# Designing a minibinder against 7-alpha-hydroxysteroid dehydrogenase

The target is a bacterial 7-alpha-hydroxysteroid dehydrogenase.

Target sequence: MNGSNHMKNKTLVISGATRGIGKAILYRFAQSGVNIAFTYNKNVEEANKIIEDVEQKYSIKAKAYPLNVLEPEQYTDLFKQIDADFDRVDFFISNAIIYGRSVVGDLRRLCD

Starting binder: PLFVYPPAKSSESEEAKRLVKEIQKLAKELYEKAQKGGSDEELDELIKKLVDAIEAYTKATGN

Co-folded model of the target and the binder:
């Protein structure tokens, strides 16, 4: 019985999270009370199902954003949208199957 | 590859620096196991360890 939860009300940004290990990571954070900003490439239907499921089960805020991980300039616009929708970003997990070092560099610039 | 951010800052405690290294090690192990077709149980165990380590880091840094 843990009266403190260091994860509650924090925010995770996670890419590539509509299937596989990215989805499993998303659910594990949501279980801890973490709000979720996540990306999908093509499967908007699965993204919407995930939002409904985690918001109902864990009473957290979730939003999904389209992202093609092969176009790293989209990350600047992505984080602008996330900053408008969420009060904070505490964790970032890149679960892109295909990305280069320039994608990592762009993401790091957004973290101060 | 799976990338977990942020990296440890040089001003953080030795425990926080250790936890960041553990987080990156776990993320690498998870990615490699997933590529090799690791069982769902193995992947779930690594995910739990990863998130537990991130929680410990959050506690250690006061974030």
């Amino acid at each position: 019985m843990n009266g403190s939860n260091h994860m509650k009300n924090k925010t995770l940004v996670i890419s590539g999270a509509t299937r596989g290990i990215g989805k499993a990571i998303l659910y594990r954070f949501a279980q801890s009370g973490v709000n979720i900003a996540f990306t999908y490439n093509k499967n908007v239907e699965e993204a919407n199902k995930i939002i409904e499921d985690v918001e109902q089960k864990y009473s957290i805020k979730a939003k999904a954003y389209p992202l093609n991980v092969l176009e790293p300039e989209q990350y600047t616009d992505l984080f602008k949208q996330i900053d408008a929708d969420f009060d904070r970003v505490d964790f970032f997990i890149s679960n892109a199957i295909i990305y280069g070092r320039s994608v990592v560099g762009d993401l790091r610039r957004l973290c101060d | 590859p799976l990338f977990v951010y942020p990296p440890a800052k040089s001003s953080e405690s030795e425990e926080a620096k250790r936890l960041v290294k553990e987080i990156q090690k776990l993320a690498k192990e998870l990615y490699e196991k997933a590529q090799k077709g690791g069982s769902d149980e193995e992947l779930d165990e690594l995910i739990k360890k990863l998130v537990d380590a991130i929680e410990a880091y959050t506690k250690a840094t006061g974030n």

All structures and binding effects described here are computed predictions, and none has been measured.

## Round 1

How would Tyr5Glu + Lys59Ser + Asn63Glu change the binder's engagement with the target? It is predicted to weaken engagement greatly, so the starting design remains the current lead.

The binder's Tyr5, on its strand, forms a backbone hydrogen bond with target Phe92 and rests against Phe92 and Arg108. Its Lys59 touches target His6, and its Asn63 backbone bonds to target Lys10. The variant cannot be placed reliably, so its contacts are unknown. Replacing an aromatic ring with a charge beside Phe92 may be costly, but all three mutations are suspects.

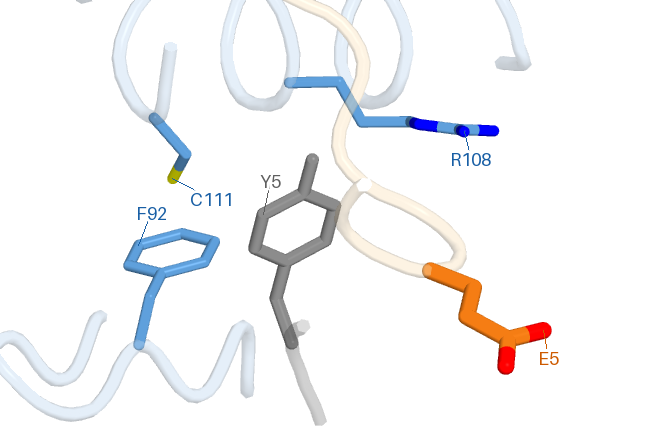
Tyr5Glu laid onto the earlier pose near target Phe92, Arg108 and Cys111, with the old side chain gray, the new one orange and target residues blue. Only one of the repeated predictions is pictured each time, with dashes for its possible hydrogen bonds; the text follows the consensus of the predictions, so the two can differ.

## Round 2

Would you expect Phe3Ile + Val4Gln + Lys59Tyr to loosen the binder's hold on the target? Yes, the modelled hold loosens, and the mutations are dropped.

The binder shifts position. Its residue 3 trades a backbone hydrogen bond with target Ser94 for contact with Ala96, while residue 4 leaves target Ile93 and bonds to the Ile98 backbone. Binder Tyr59 still meets target His6, though Thr58 no longer does. The strand seems to have slipped along its partner, and new contacts from binder Tyr31 and Leu50 apparently do not compensate.

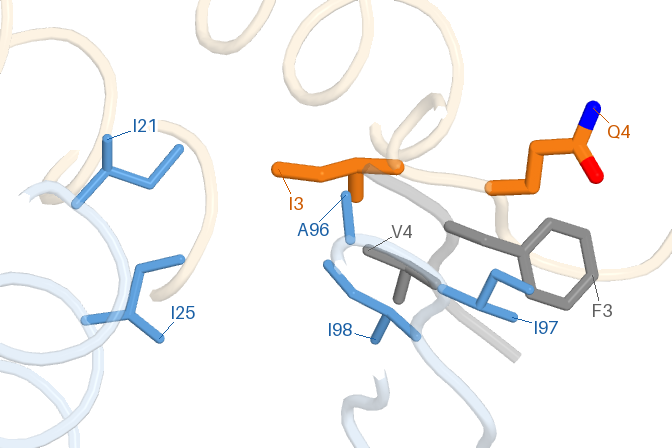
Phe3Ile + Val4Gln, with the old binder laid onto the new pose, near target Ile21, Ile25, Ala96, Ile97 and Ile98.

## Round 3

Does Leu2Met + Ile47Leu + Thr58Ser make the binder bind better? No, predicted binding is far worse, and the current lead stands.

The binder's Leu2 lies against target Ile25 and Asn95, whereas the more flexible methionine finds no lasting partner. On the binder's second helix, Leu47 keeps isoleucine's contacts with target Ala24, Ile25 and Arg28. Binder Ser58 gains a hydrogen bond to target His6 but gives up Lys10. The lost packing could explain the drop, though no single mutation can be blamed.

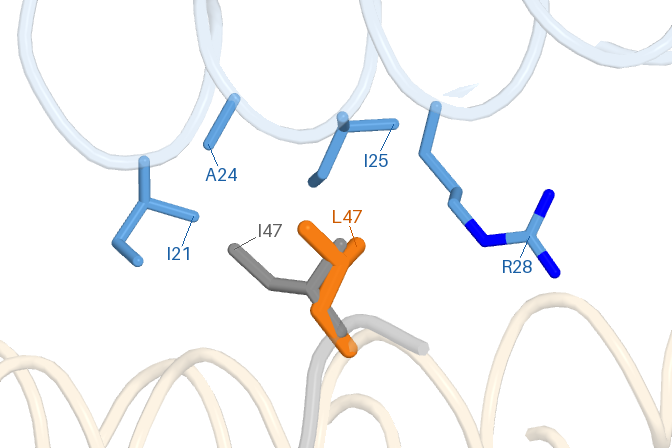
Ile47Leu beside target Ile21, Ala24, Ile25 and Arg28.

## Round 4

Is the Pro1Leu + Ile47Phe + Glu55Val variant a stronger binder than the current lead? No, it is predicted to be much weaker and is set aside.

In the current lead, Pro1 touches target Tyr99, Ile47 sits against the target helix bearing Ala24, Ile25 and Arg28, and Glu55 lies along target Met7. No trustworthy pose emerges for the variant. Phenylalanine may be too bulky between the two helices, but its effect cannot be separated from the others.

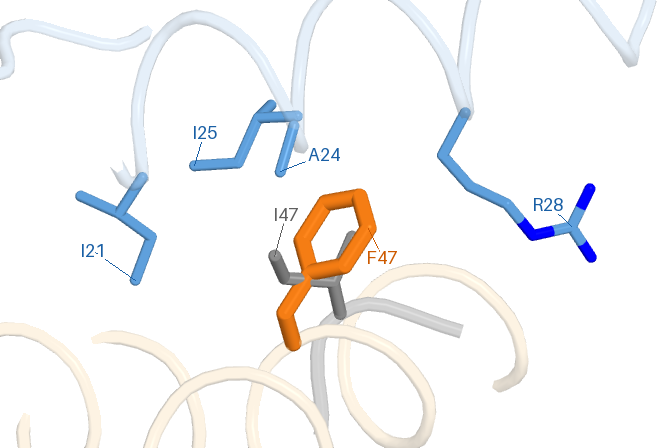
Ile47Phe with target Ile21, Ala24, Ile25 and Arg28.

## Round 5

Does Val51Gln + Asp52Ser + Lys59His weaken or strengthen the association? It sharply weakens the computed association, and nothing is carried forward.

The binder's Gln51 retains valine's contacts with target Arg28 and Phe29 and adds hydrogen bonds to Arg28 and Ser32, while binder Lys48 also reaches Arg28. However, neutral Ser52 cannot keep aspartate's salt bridge to that arginine, and His59 loses touch with target His6. The new bonds may be worth less than these losses.

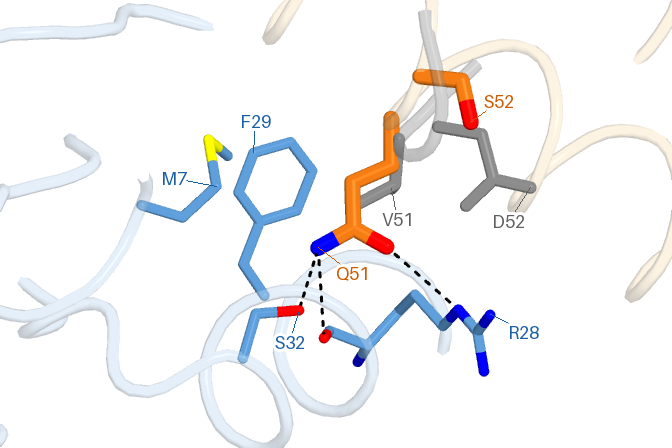
Val51Gln + Asp52Ser near target Met7, Arg28, Phe29 and Ser32.

## Round 6

How would Pro1Lys change engagement with the target? It leaves predicted engagement about the same, so the current lead keeps its proline.

That proline, at the binder's N-terminus, leans on target Tyr99, while lysine only grazes target Asn95. The Tyr99 contact therefore seems to contribute little.

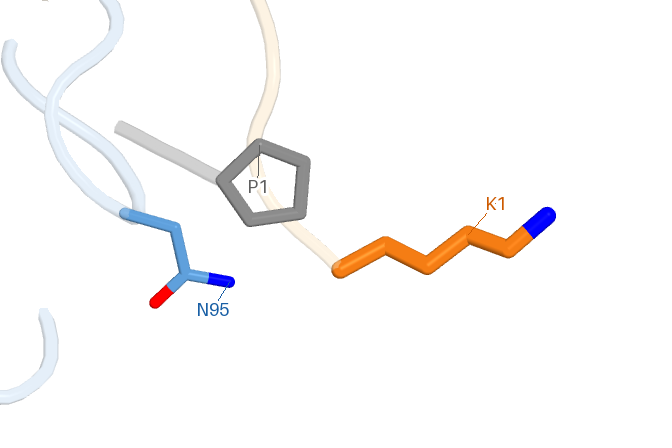
Pro1Lys, with the old binder laid onto the new pose, beside target Asn95.

## Round 7

Would you expect Glu55Val alone to loosen the binder's hold? Yes, the predicted hold is far looser, and Glu55 stays.

Valine still touches target Met7, but the binder moves. Its Asp52 loses the salt bridge to target Arg28 and its Ala34 leaves target Ile21, although Lys48 gains contact with Arg28. Valine is short, branched and less suited to a helix than glutamate, which might unsettle how the second helix sits. The local contact alone does not explain the loss.

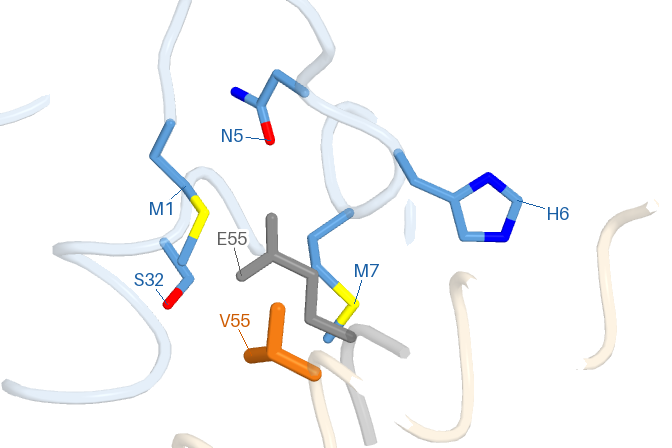
Glu55Val among target Met1, Asn5, His6, Met7 and Ser32.

## Round 8

Does Phe3Val + Val4Ile + Leu30Ile improve binding? No, predicted binding stays about level, and the mutations are not kept.

The binder's Val3 preserves the backbone bond to target Ser94 and adds contact with Arg108. Ile4 still meets target Ile93, and Ile30, on the binder's first helix, still meets target Ile21. Valine and isoleucine suit strands, and these hydrophobic swaps appear to do the same jobs as the originals.

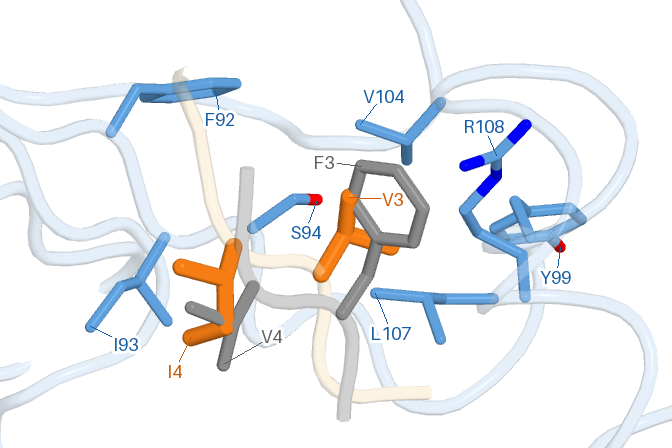
Phe3Val + Val4Ile near target Phe92, Ile93, Ser94, Tyr99, Val104, Leu107 and Arg108.

## Round 9

Is the Val51Thr variant a stronger binder than the current lead? No, it is computed to be much weaker and is discarded.

Threonine keeps valine's contacts with target Arg28 and Phe29 and adds a hydrogen bond to Arg28, but binder Ile47 loses target Ala24. Swapping a methyl for a hydroxyl probably reduces nonpolar cover over Phe29 without reaching any new surface. An extra hydrogen bond is no guarantee of improvement.

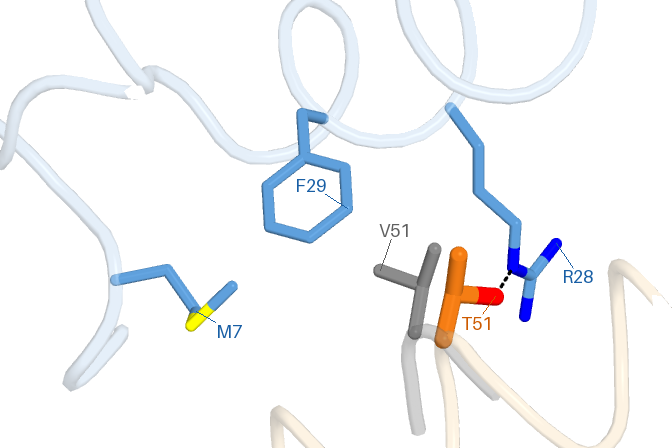
Val51Thr beside target Met7, Arg28 and Phe29.

## Round 10

Does Pro7Trp + Leu30Met + Ile47Phe weaken or strengthen the association? It weakens it severely in the prediction, leaving the current lead in place.

The binder's Pro7, in the loop after the strand, has no stable partner, while Leu30 and Ile47 lie against the target helix running from Ile21 to Arg28. The variant has no dependable pose. Both variants carrying Phe47 have ended this way, which suggests crowding, though tryptophan's bulk or the methionine could also be responsible.

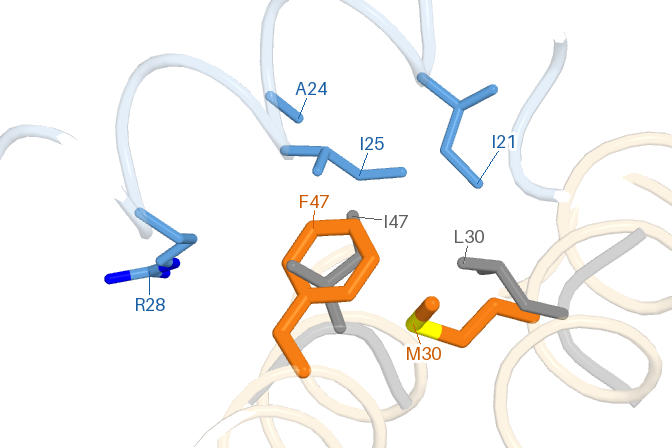
Ile47Phe + Leu30Met near target Ile21, Ala24, Ile25 and Arg28.

## Round 11

How would Phe3Glu + Val51His + Lys59Ile change engagement? It strengthens predicted engagement, and this variant becomes the current lead.

The binder's His51 keeps target Arg28 and Phe29, extends to Met7 and Ser32, and hydrogen bonds to Ser32. Its ring may supply both a polar bond and a broad packing face, which threonine lacks. Glu3 retains the bond to target Ser94, which needs only backbone atoms, and Ile59 keeps target His6. Elsewhere, binder Tyr5 gains target Leu107, while Thr58 largely withdraws from His6. His51 shows the clearest change, but credit belongs to the set.

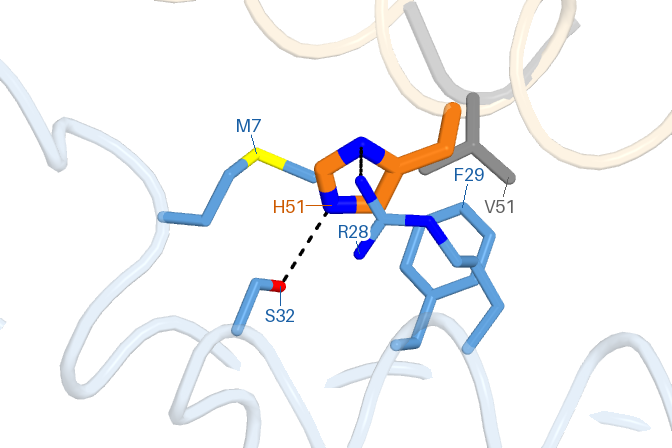
Val51His among target Met7, Arg28, Phe29 and Ser32.

## Round 12

Would you expect Leu2Tyr + Asp52Trp + Thr58Ser to loosen the hold? Yes, the modelled hold loosens greatly, and the round 11 design stays ahead.

The binder's Tyr2 abandons leucine's hydrophobic partners, target Ile25 and Ile93, and lies against Asn95 and Ala96. Trp52 forfeits the salt bridge to target Arg28. The binder shifts, and its Glu3 and Tyr5 lose their backbone bonds to target Ser94 and Phe92. New contacts from binder Ser58 and Glu55 to target His6 seem a poor exchange for the strand pairing and salt bridge.

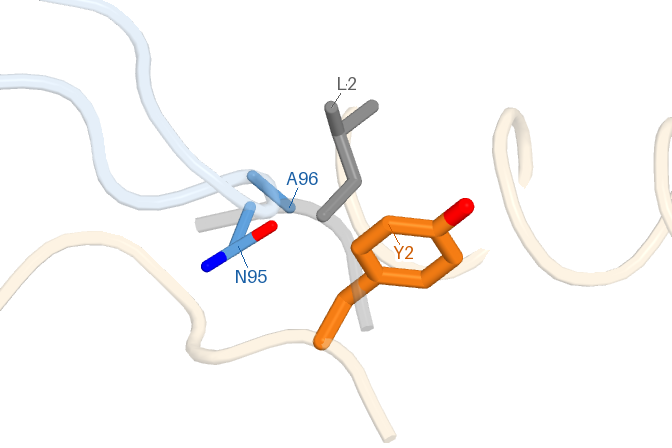
Leu2Tyr, with the old binder laid onto the new pose, beside target Asn95 and Ala96.

## Round 13

Does Glu3Asp + Ile47Glu + Asp52Phe make the binder bind better? No, predicted binding falls steeply, and all three are dropped.

With no credible pose, the reasons are conjecture. Aspartate is a poor strand former for the position pairing with target Ser94. Glu47 would put a charge against nonpolar target Ala24 and Ile25, and Phe52 cannot form a salt bridge with target Arg28.

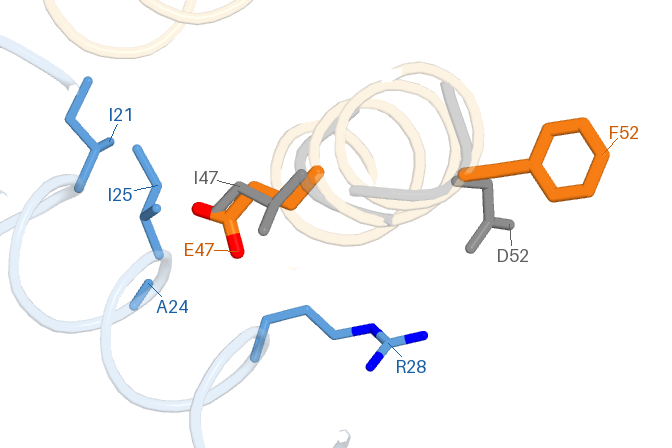
Ile47Glu + Asp52Phe laid onto the earlier pose near target Ile21, Ala24, Ile25 and Arg28.

## Round 14

Is the Pro7Leu variant a stronger binder than the current lead? Yes, it is predicted to be stronger, and it takes over as the current lead.

Where proline had no steady partner, leucine nestles among target Val89, Asp90, Phe91, Phe92, Leu107, Arg108 and Cys111. It also forms a backbone hydrogen bond with Asp90, and unlike proline it has an amide hydrogen to donate. Binder Tyr5 loses target Leu107, but the gain belongs to this one mutation, probably because it fills a largely hydrophobic pocket and extends the strand pairing.

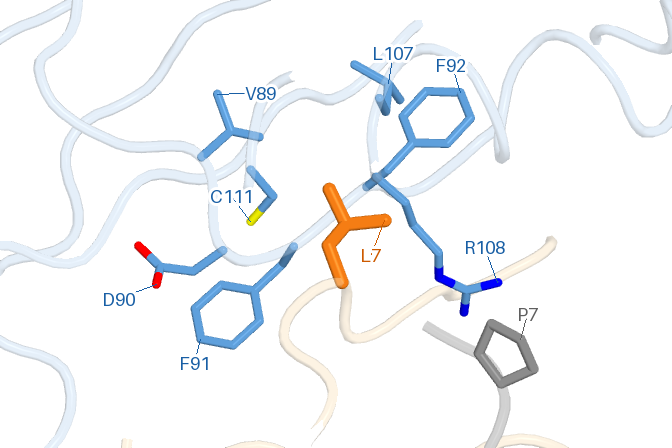
Pro7Leu, with the old binder laid onto the new pose, among target Val89, Asp90, Phe91, Phe92, Leu107, Arg108 and Cys111.

## Round 15

Does Ala8Gly + Lys48Asp + Ile54Met weaken or strengthen the association? It strengthens the computed association, and all three join the current lead.

The binder's Lys48 only skimmed target Arg28, a like charge, whereas Asp48 forms a salt bridge with it. Met54 keeps target Phe29 and Phe91 and stretches to Ile93. Gly8, like the alanine before it, only brushes the target. Binder Pro6 and Tyr57 gain target Phe91, and the Asn63 backbone bonds to target Arg88, while Leu30 leaves target Ile21. Better charge matching and fuller hydrophobic packing may both contribute.

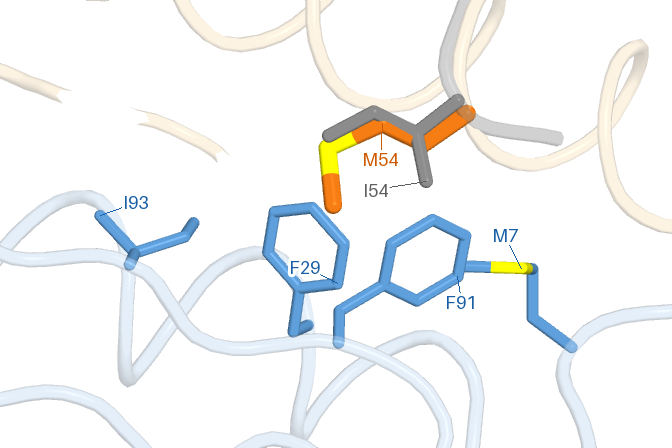
Ile54Met beside target Met7, Phe29, Phe91 and Ile93.

## Round 16

How would Tyr5Gln + Leu7Arg + Leu30Phe change engagement? It weakens predicted engagement drastically, and the current lead is retained.

The binder's Gln5 loses tyrosine's backbone bond to target Phe92 and its packing with Phe92 and Val104. Arg7 leaves leucine's pocket, plausibly because its charge suits neither the nonpolar lining nor target Arg108. Phe30 keeps target Ile25 and adds Ile21, but the binder shifts and its Leu2 also comes away, suggesting that the strand has peeled off.

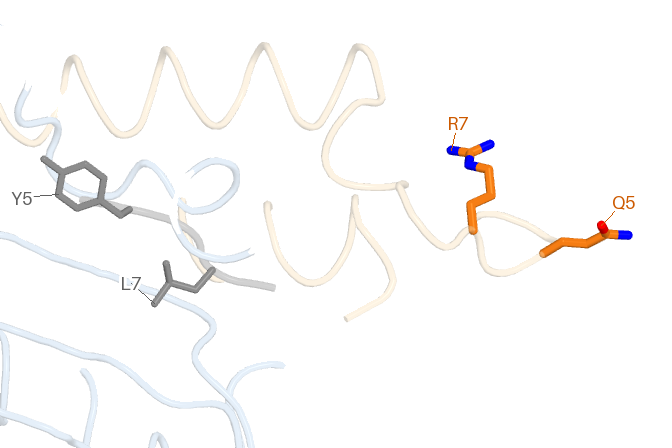
Leu7Arg + Tyr5Gln, with the old binder laid onto the new pose and no target residue near enough to draw.

## What does this target want from a binder?

The best design is the one from round 15, carrying Phe3Glu + Pro7Leu + Ala8Gly + Lys48Asp + Val51His + Ile54Met + Lys59Ile. It is predicted to bind far better than the start, with a confidently modelled interface.

Final binder: PLEVYPLGKSSESEEAKRLVKEIQKLAKELYEKAQKGGSDEELDELIDKLHDAMEAYTIATGN

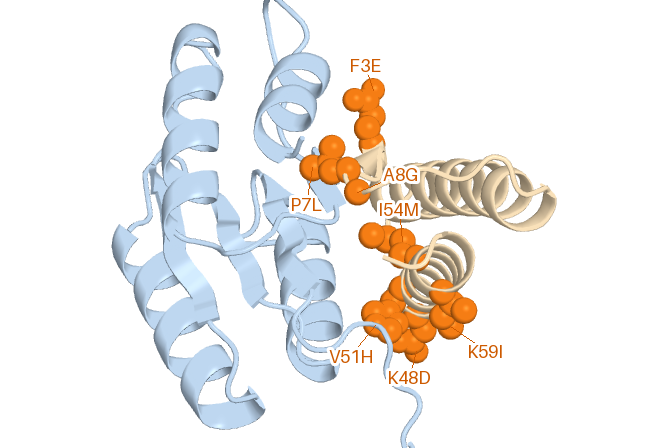
The final complex, with the target pale blue, the binder pale orange and side chains that differ from the start shown as orange spheres.

The predictions favor a binder strand and adjoining loop whose positions 3, 5 and 7 pair through the backbone with target Ser94, Phe92 and Asp90. Position 3 accepts varied side chains, and position 1 seems to matter little. The favored designs have leucine at 2, a branched hydrophobic residue at 4 and tyrosine at 5. Leucine at 7, in the pocket by target Phe92 and Leu107, is the only gain traced to a single mutation.

On the binder's second helix, the predictions favor isoleucine at 47 against target Ala24 and Ile25, aspartates at 48 and 52 for target Arg28, histidine at 51 reaching target Phe29 and Ser32, methionine at 54 by target Phe91, and glutamate at 55 by target His6 and Met7.

They argue most directly against Thr51 and Val55, each tested alone. With less certainty, since these came in combinations, they also argue against removing Asp52, replacing Leu2 or Ile47, putting polar residues at 5, and putting tryptophan or arginine at 7.